# Substitutions in an antibody Fv against a bacterial carrier domain-containing protein

The target was a bacterial carrier domain-containing protein: MKDSINGVTDLLFVRREPVQFMGNTAEQNMQRIVAYVQGASMIDPSQEIPLDRSLLEAGVFDSFGIVELITYIETEFDLAIPEEDLTREKMGSIRKMADYVSQKKAA

The starting Fv, with heavy (HC) and light (LC) chains each numbered sequentially: VH: QVQLKESGPGILQPSQTLSLTCSFSGFSPDLLVPIFSWIRQPSGKGLEWLAHIFDDDNKFYNPSLKSRLKISKDTSNNQVFLKITSVDTADTATYYCVQSPRDYWGQGTSVTVSS VL: DIVLTQSPGSLAVSLGQRATISCRASESVRKLKTDMLHWYQQKPGQPPKLLIYRASNRASGIPDRFSGSGSRTDFTLTINPVEADDVATYYCQQTSSYPITFGAGTKLEIK

A model of the two together, with the target as the first chain:
Amino acid sequence: MKDSINGVTDLLFVRREPVQFMGNTAEQNMQRIVAYVQGASMIDPSQEIPLDRSLLEAGVFDSFGIVELITYIETEFDLAIPEEDLTREKMGSIRKMADYVSQKKAA
Amino acid sequence: QVQLKESGPGILQPSQTLSLTCSFSGFSPDLLVPIFSWIRQPSGKGLEWLAHIFDDDNKFYNPSLKSRLKISKDTSNNQVFLKITSVDTADTATYYCVQSPRDYWGQGTSVTVSS
Amino acid sequence: DIVLTQSPGSLAVSLGQRATISCRASESVRKLKTDMLHWYQQKPGQPPKLLIYRASNRASGIPDRFSGSGSRTDFTLTINPVEADDVATYYCQQTSSYPITFGAGTKLEIK
Repeated sequence: MKDSINGVTDLLFVRREPVQFMGNTAEQNMQRIVAYVQGASMIDPSQEIPLDRSLLEAGVFDSFGIVELITYIETEFDLAIPEEDLTREKMGSIRKMADYVSQKKAA
Repeated sequence: QVQLKESGPGILQPSQTLSLTCSFSGFSPDLLVPIFSWIRQPSGKGLEWLAHIFDDDNKFYNPSLKSRLKISKDTSNNQVFLKITSVDTADTATYYCVQSPRDYWGQGTSVTVSS
Repeated sequence: DIVLTQSPGSLAVSLGQRATISCRASESVRKLKTDMLHWYQQKPGQPPKLLIYRASNRASGIPDRFSGSGSRTDFTLTINPVEADDVATYYCQQTSSYPITFGAGTKLEIK
């Protein structure tokens, strides 16, 4: 059974349920985003990557790193994110980014 | 709706320092990563990117002018600044302030470096 | 620096016809899998206005007679059909690497 990277914020991954593919589930999309953030972040590997906090405020990325993360998301998920969607409300955490991707792919 | 307005000296002499101010209003604080840029355009010519600044004070400069450029901001007063030291006539242009990602441009301010 | 070469420098097109504008980059503008090449329209006395971002995506409010295509180093802006309101100068821009650079522009006129 896999725990989420932060454990706390992904309690929806309760230990009893492996997520099988519904293709672009929010959990699958979130895991792909977390993997990118882990590989691209220069923070201490022992520090947790928050799923529900701003990566900028948490010190995981600076503002340029956030721009690069958005580019990764567009490429990885084959999306063209309209500029009006680049808001803290829609994209302000890894969970919000994953939910956004899942909503756009389900349409 | 964000509105950006540039202001500057209009005319200055060679060797002086050009100081530009971008004032913005109607700014939505909801932007994920607001970026403010300075771009210039000599009359009848193309566009040249000069610098940009991120909300977290991360700064990037055009290396062709880097030693003469300084970008800064005053978030409490909704202002972004650009200084260009040691100007000459090649610095004569319209200067634009731009906010990204939503691509808001000011109307531009004309600057002439008279010989 | 990535140099963007636009061609032609100017063109005159009859109303209702197709206009094709080229932008060629001195090196690939691809970042990951995305071409970081954008198109702007500038009408006299106005600031530039974004038309196309990331090679082929129309900005909000841009009519579908504007389209972008191409990849890596060779890009095209197509205006079809050309309308009177399209008299402007068109610029390509790359944001793949610093410094951010623009093409020299293409002036579109109506015959």

All structures and binding effects described here came from computation, and none was measured.

1. The first candidate carried HC Leu31Trp in CDR-H1, where the leucine made a backbone hydrogen bond to target Arg88. The interface was predicted to become much stronger, and this became the best design so far. The tryptophan lay against target Glu84 and Thr87, so its broad ring probably covered surface that leucine could not.

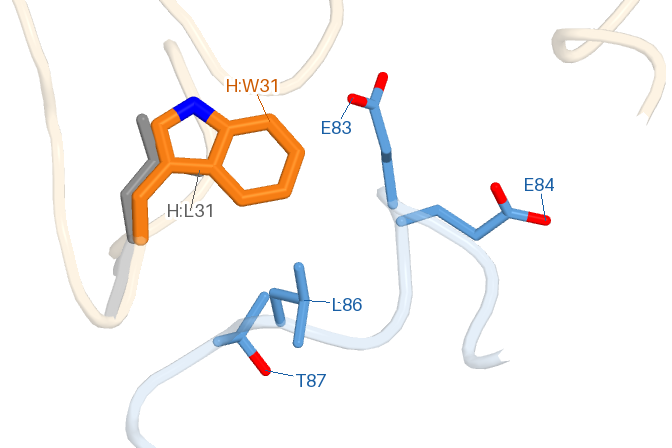
HC Leu31Trp near target Glu83, Glu84, Leu86 and Thr87, with the old side chain gray, the new one orange and target residues blue. Throughout, dashed lines are the polar contacts of just the one model drawn; the description keeps to bonds found in a majority of the models.

2. HC Trp31Asp, HC Pro101Tyr and LC Tyr53Met came together. The tryptophan had covered target Glu84 and Thr87, the CDR-H3 proline touched Glu83, and the framework tyrosine grazed Ile81 through Glu83. Predicted affinity was badly compromised. The binder shifted, HC Tyr101 met target Leu86, and the other new residues made little contact. HC Asp30 and Asp55 lost their salt bridges to target Arg88, which plausibly added to the cost of removing the ring.

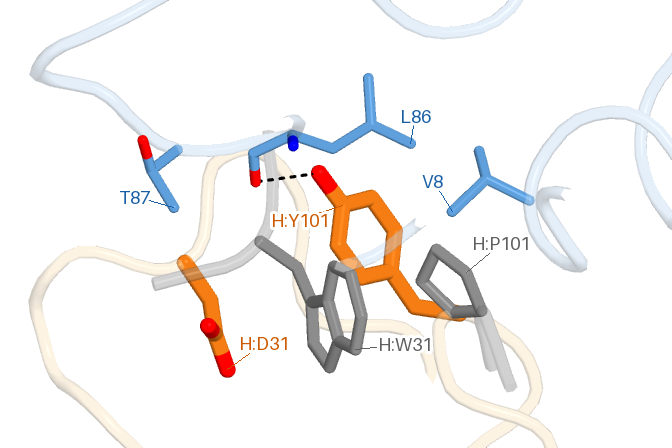
HC Trp31Asp and Pro101Tyr near target Val8, Leu86 and Thr87, with the old binder overlaid on the new pose.

3. This candidate combined HC Pro29Ile, HC Asp55Phe and LC Tyr98His. The proline and tyrosine only brushed target Thr87 and Phe64, respectively, while the CDR-H2 aspartate paired with Arg88. The modelled hold on the target was far looser, with no reliable placement of the binder. Losing the salt bridge was a likely contributor, though the substitutions were not separated.

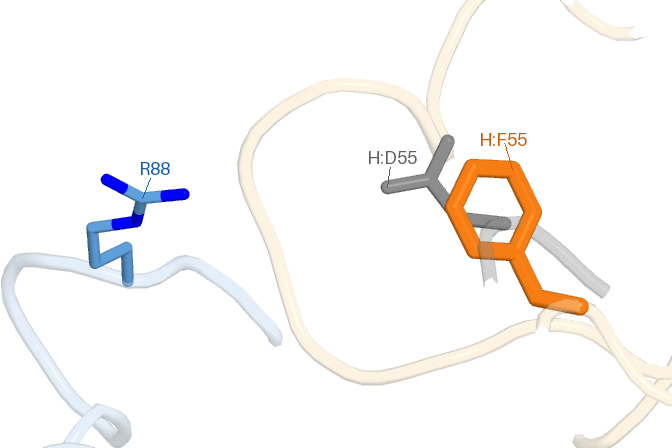
HC Asp55Phe beside target Arg88.

4. HC Trp31Lys, Val33His and Asp56Val changed the residue covering target Glu84 and Thr87, a valine against Ile66 and Val67, and an aspartate that touched Leu56 and hydrogen-bonded to Ser63. Together they yielded a much looser predicted binder, with no dependable docking. Each changed the chemistry of an existing contact, so any could have been responsible.

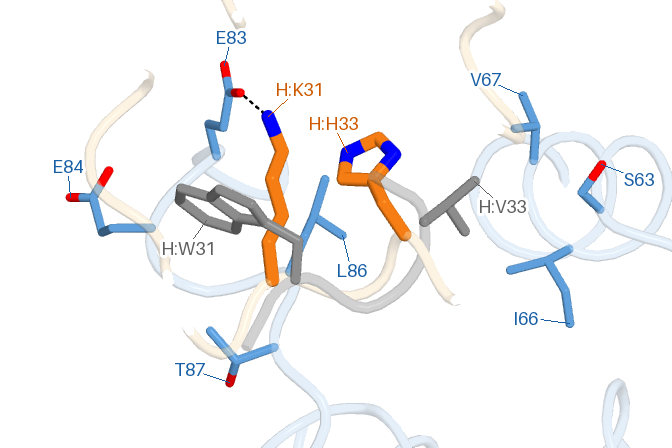
HC Trp31Lys and Val33His with target Ser63, Ile66, Val67, Glu83, Glu84, Leu86 and Thr87.

5. HC Val33Tyr alone enlarged the CDR-H1 residue resting on the target's helical Ile66 and Val67. It was expected to weaken the complex greatly, and no trustworthy arrangement emerged. The larger ring may have been hard to accommodate with the surrounding residues as they then stood.

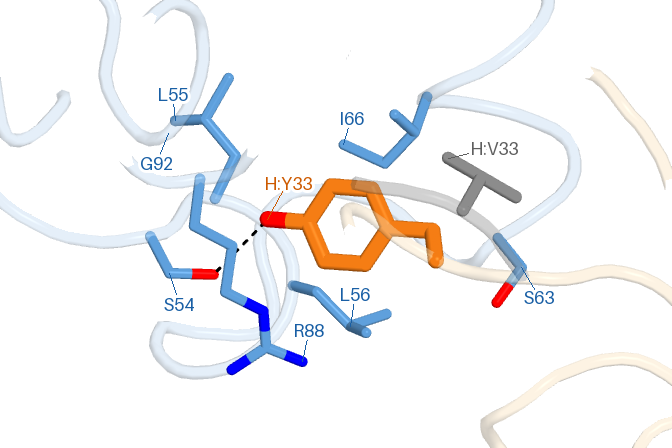
HC Val33Tyr with target Ser54, Leu55, Leu56, Ser63, Ile66, Arg88 and Gly92.

6. HC Asp56Leu replaced the CDR-H2 aspartate that touched target Leu56 and hydrogen-bonded to both the side chain and backbone of Ser63. Under this substitution the predicted interface became much weaker, and the binder's position was uncertain. Leucine is similar in size but its side chain cannot accept hydrogen bonds, suggesting that the polar grip on the serine mattered.

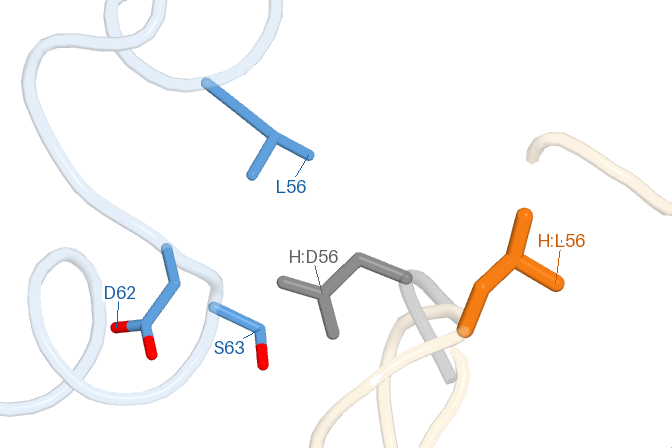
HC Asp56Leu near target Leu56, Asp62 and Ser63, with the variant overlaid on the earlier design's pose.

7. HC Val33Tyr, at the contact with target Ile66 and Val67, was next paired with LC Met36Phe, at a CDR-L1 position with no consistent contact. Computed affinity was compromised, though less than with the tyrosine alone. The tyrosine kept the valine's partners and reached target Leu86, while the phenylalanine met Thr71 and may have helped the binder settle. HC Pro101 also gained Leu86, but HC Arg102 lost its backbone hydrogen bond to target Glu83. The extra packing did not yield a net benefit.

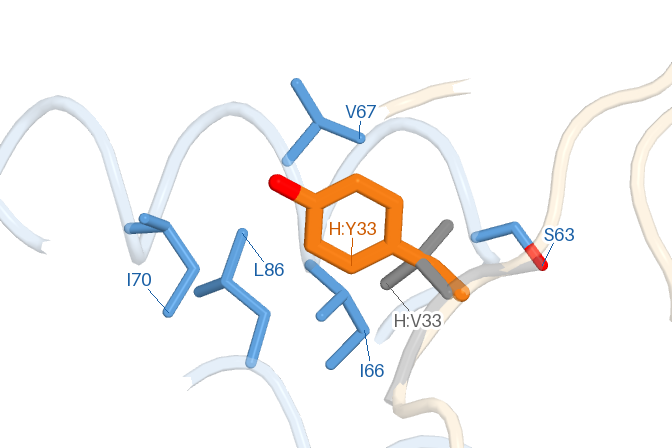
HC Val33Tyr among target Ser63, Ile66, Val67, Ile70 and Leu86.

8. HC Asn58Gln lengthened a CDR-H2 side chain that hydrogen-bonded to Asp62 in a target loop. The predicted hold became far looser. The glutamine made only glancing contact with Asp62, and HC Asp56 lost its packing against target Ser63. In this setting, the extra methylene probably put the amide out of register.

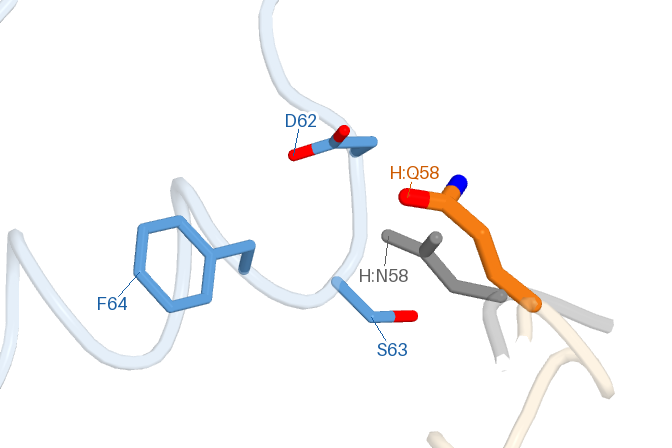
HC Asn58Gln beside target Asp62, Ser63 and Phe64.

9. This candidate carried HC Asp56Gln, HC Arg102Tyr and LC Tyr53Asp. The aspartate had held target Ser63 and touched Leu56, the CDR-H3 arginine had a backbone hydrogen bond to Glu83 and a salt bridge to Glu84, and the tyrosine skimmed Ile81 through Glu83. The result was a much looser binder in the model, without a credible binding geometry. Disturbing the serine contact or bringing a carboxylate near target Glu83 could each have hurt.

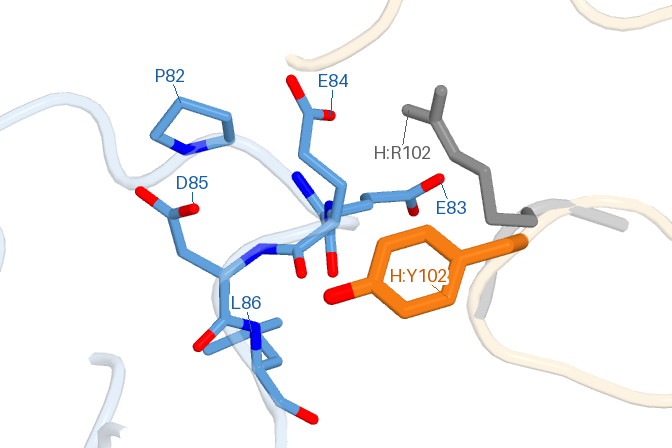
HC Arg102Tyr near target Pro82 through Leu86, with the variant overlaid on the earlier design's pose.

10. HC Asp30Tyr changed a CDR-H1 residue that engaged target Arg88 through packing, a main-chain hydrogen bond and a salt bridge. It was expected to weaken the complex severely, and the binder could not be placed with confidence. Tyrosine could in principle keep the main-chain bond, so the missing charge or added bulk was the likelier cause.

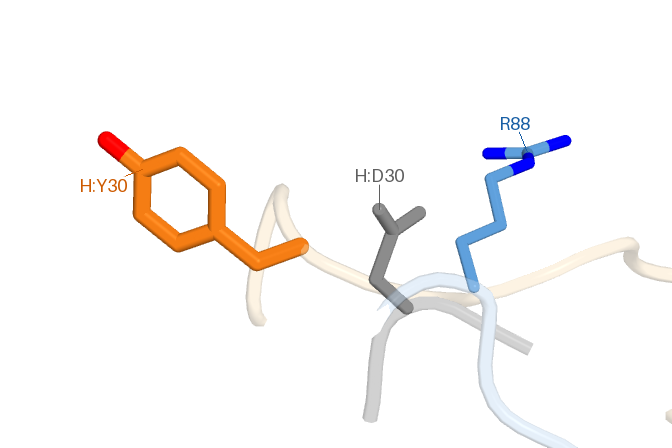
HC Asp30Tyr beside target Arg88, with the variant overlaid on the earlier design's pose.

11. HC Val33Thr was combined with LC Leu32Ile and LC Ser60Arg. The valine contacted target Ile66 and Val67, the leucine lay along Thr71, Tyr72 and Thr75, and the serine had no regular partner. The interface was predicted to become much weaker, with no well-defined complex. A hydroxyl against nonpolar residues and altered branching against the helix were both possible penalties.

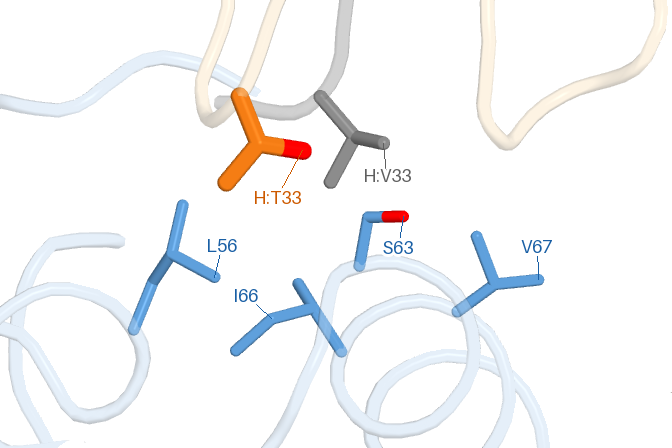
HC Val33Thr with target Leu56, Ser63, Ile66 and Val67.

12. HC Phe60Thr removed a CDR-H2 ring that rested on target Phe64. Predicted affinity was essentially unaltered, and the substitution was not kept. Threonine scarcely reached Phe64, which suggested that this aromatic contact contributed little.

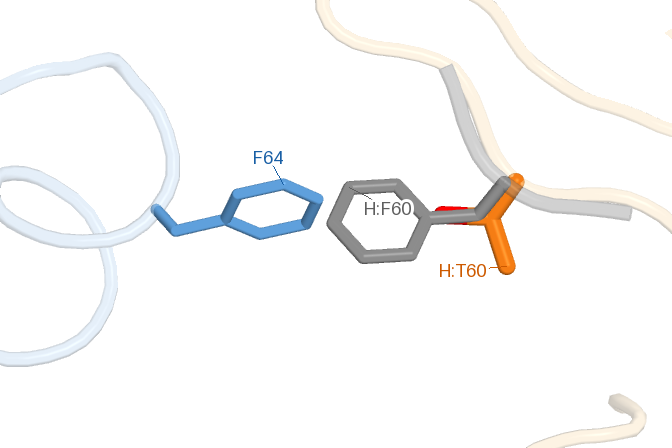
HC Phe60Thr beside target Phe64.

13. HC Arg102Pro came with LC Asn57Arg. The arginine had bonded to target Glu83 and Glu84, whereas the CDR-L2 asparagine just reached Ala80. The modelled hold was tighter, and both substitutions were carried forward. The proline packed against target Glu83, LC Arg57 lay on Ala80 and formed a salt bridge with Glu74, and HC Asp103 no longer sat close to the like-charged Glu83. The new ion pair, reduced repulsion and a stiffer CDR-H3 could all have contributed.

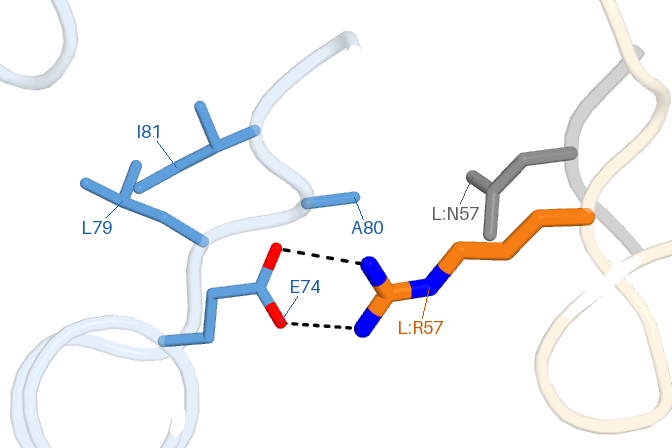
LC Asn57Arg with target Glu74, Leu79, Ala80 and Ile81.

14. HC Leu32Ala shortened a CDR-H1 side chain nestled among target Ile66, Ile70, Leu86, Thr87, Arg88 and Met91, at a position whose backbone also hydrogen-bonded to Leu86. It yielded a far looser predicted binder that found no convincing position. Alanine presumably left this largely hydrophobic pocket unfilled, marking the leucine as an anchor.

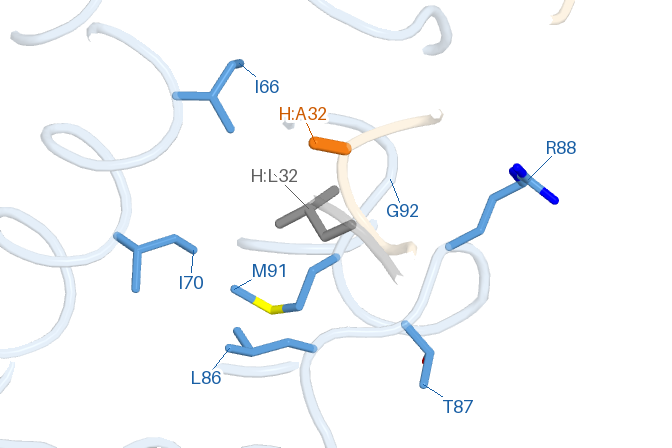
HC Leu32Ala among target Ile66, Ile70, Leu86, Thr87, Arg88, Met91 and Gly92.

15. HC Val33Tyr and HC Asn58Gln returned, together with LC Lys31Tyr. The valine touched target Ser63, Ile66 and Val67, the asparagine bonded to Asp62, and the CDR-L1 lysine grazed Thr71. The set was expected to strengthen the complex, and it became the best design so far. HC Tyr33 spanned target Ile66, Val67, Ile70 and Leu86, while HC Gln58 and LC Tyr31 packed against and hydrogen-bonded to Asp62 and Glu68, respectively. HC Phe54 also gained contact with target Phe64, and HC Asp56 a backbone hydrogen bond to Ser63. Both HC substitutions had been costly alone, so their fit apparently depended on each other, on LC Tyr31 or on the changes from candidate 13.

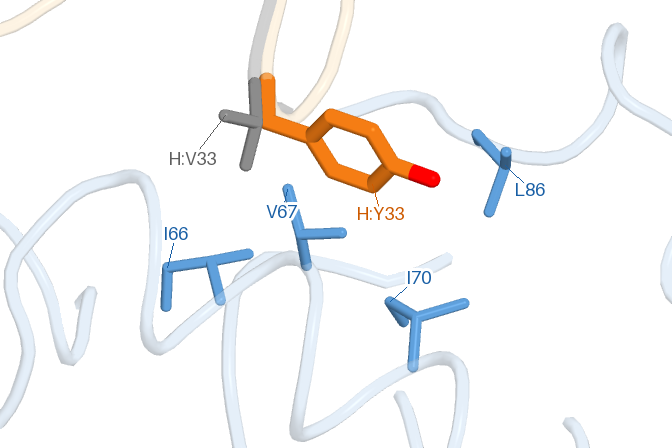
HC Val33Tyr with target Ile66, Val67, Ile70 and Leu86, with the old binder overlaid on the new pose.

16. HC Pro102Arg restored the original residue where proline had rested on target Glu83. Under this reversal the computed interface became much weaker. The arginine touched target Glu83 and Leu86 without regaining its salt bridge to Glu84. Meanwhile, HC Trp31 lost target Glu84 and Thr87, and HC Asp30 lost its salt bridge to Arg88. In this design the proline therefore seemed to help indirectly, by letting CDR-H1 stay seated.

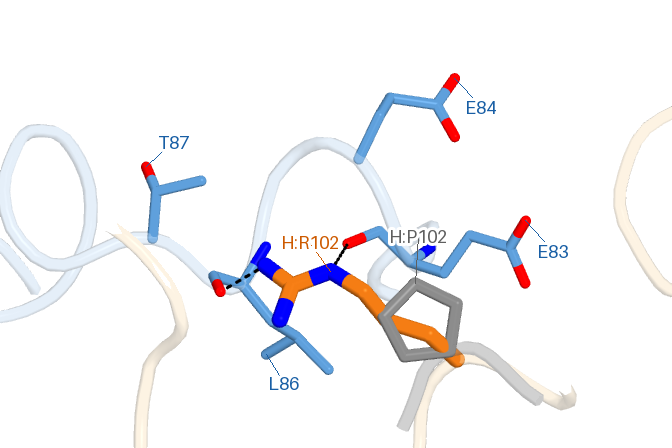
HC Pro102Arg with target Glu83, Glu84, Leu86 and Thr87.

17. LC Met36Phe and Ile100Val changed CDR-L1 and CDR-L3 residues that had no persistent target contact. Predicted affinity was about the same, and neither was kept. The phenylalanine again reached target Thr71 while the valine made no lasting contact, so the added packing brought no evident gain.

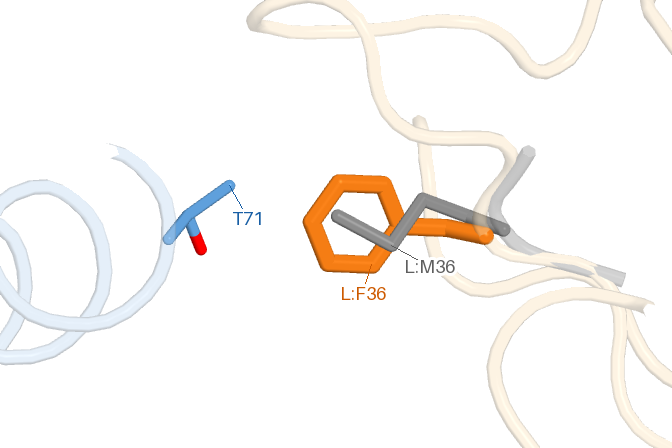
LC Met36Phe beside target Thr71.

Candidate 15 was the best overall, with a confidently modelled interface and much stronger predicted binding than the starting Fv. It carried HC Leu31Trp, Val33Tyr, Asn58Gln and Arg102Pro, with LC Lys31Tyr and Asn57Arg.

Its sequences were: VH: QVQLKESGPGILQPSQTLSLTCSFSGFSPDWLYPIFSWIRQPSGKGLEWLAHIFDDDQKFYNPSLKSRLKISKDTSNNQVFLKITSVDTADTATYYCVQSPPDYWGQGTSVTVSS VL: DIVLTQSPGSLAVSLGQRATISCRASESVRYLKTDMLHWYQQKPGQPPKLLIYRASRRASGIPDRFSGSGSRTDFTLTINPVEADDVATYYCQQTSSYPITFGAGTKLEIK

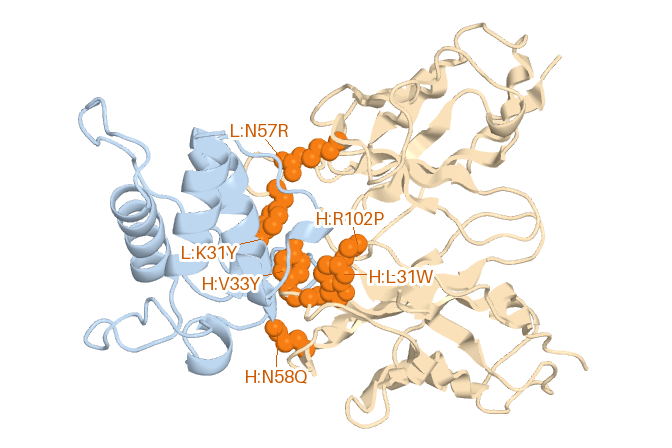
The whole final complex, with the target pale blue, the binder pale orange and side chains that differ from the start as orange spheres.

Against this target, the predictions favored a hydrophobic anchor flanked by well-placed polar contacts. HC Leu32 filled the pocket around target Ile66, Ile70, Leu86 and Met91, and HC Trp31 supplied a broad ring over Glu84 and Thr87. Aspartates at HC 30 and 55 suited target Arg88, and another at HC 56 suited Ser63. In CDR-H3, compact proline at HC 102 was preferred to arginine in the final setting, despite the acidic surface opposite.

Other preferences emerged only in combination: tyrosine at HC 33 over the nonpolar patch, glutamine at HC 58 for target Asp62, tyrosine at LC 31 for Glu68, and arginine at LC 57 for Glu74. The predictions argued against shrinking the anchor, trading the aspartates for hydrophobic residues, or introducing HC Tyr33 or Gln58 on its own. Aromatic contacts from HC 60 and LC 36 appeared optional.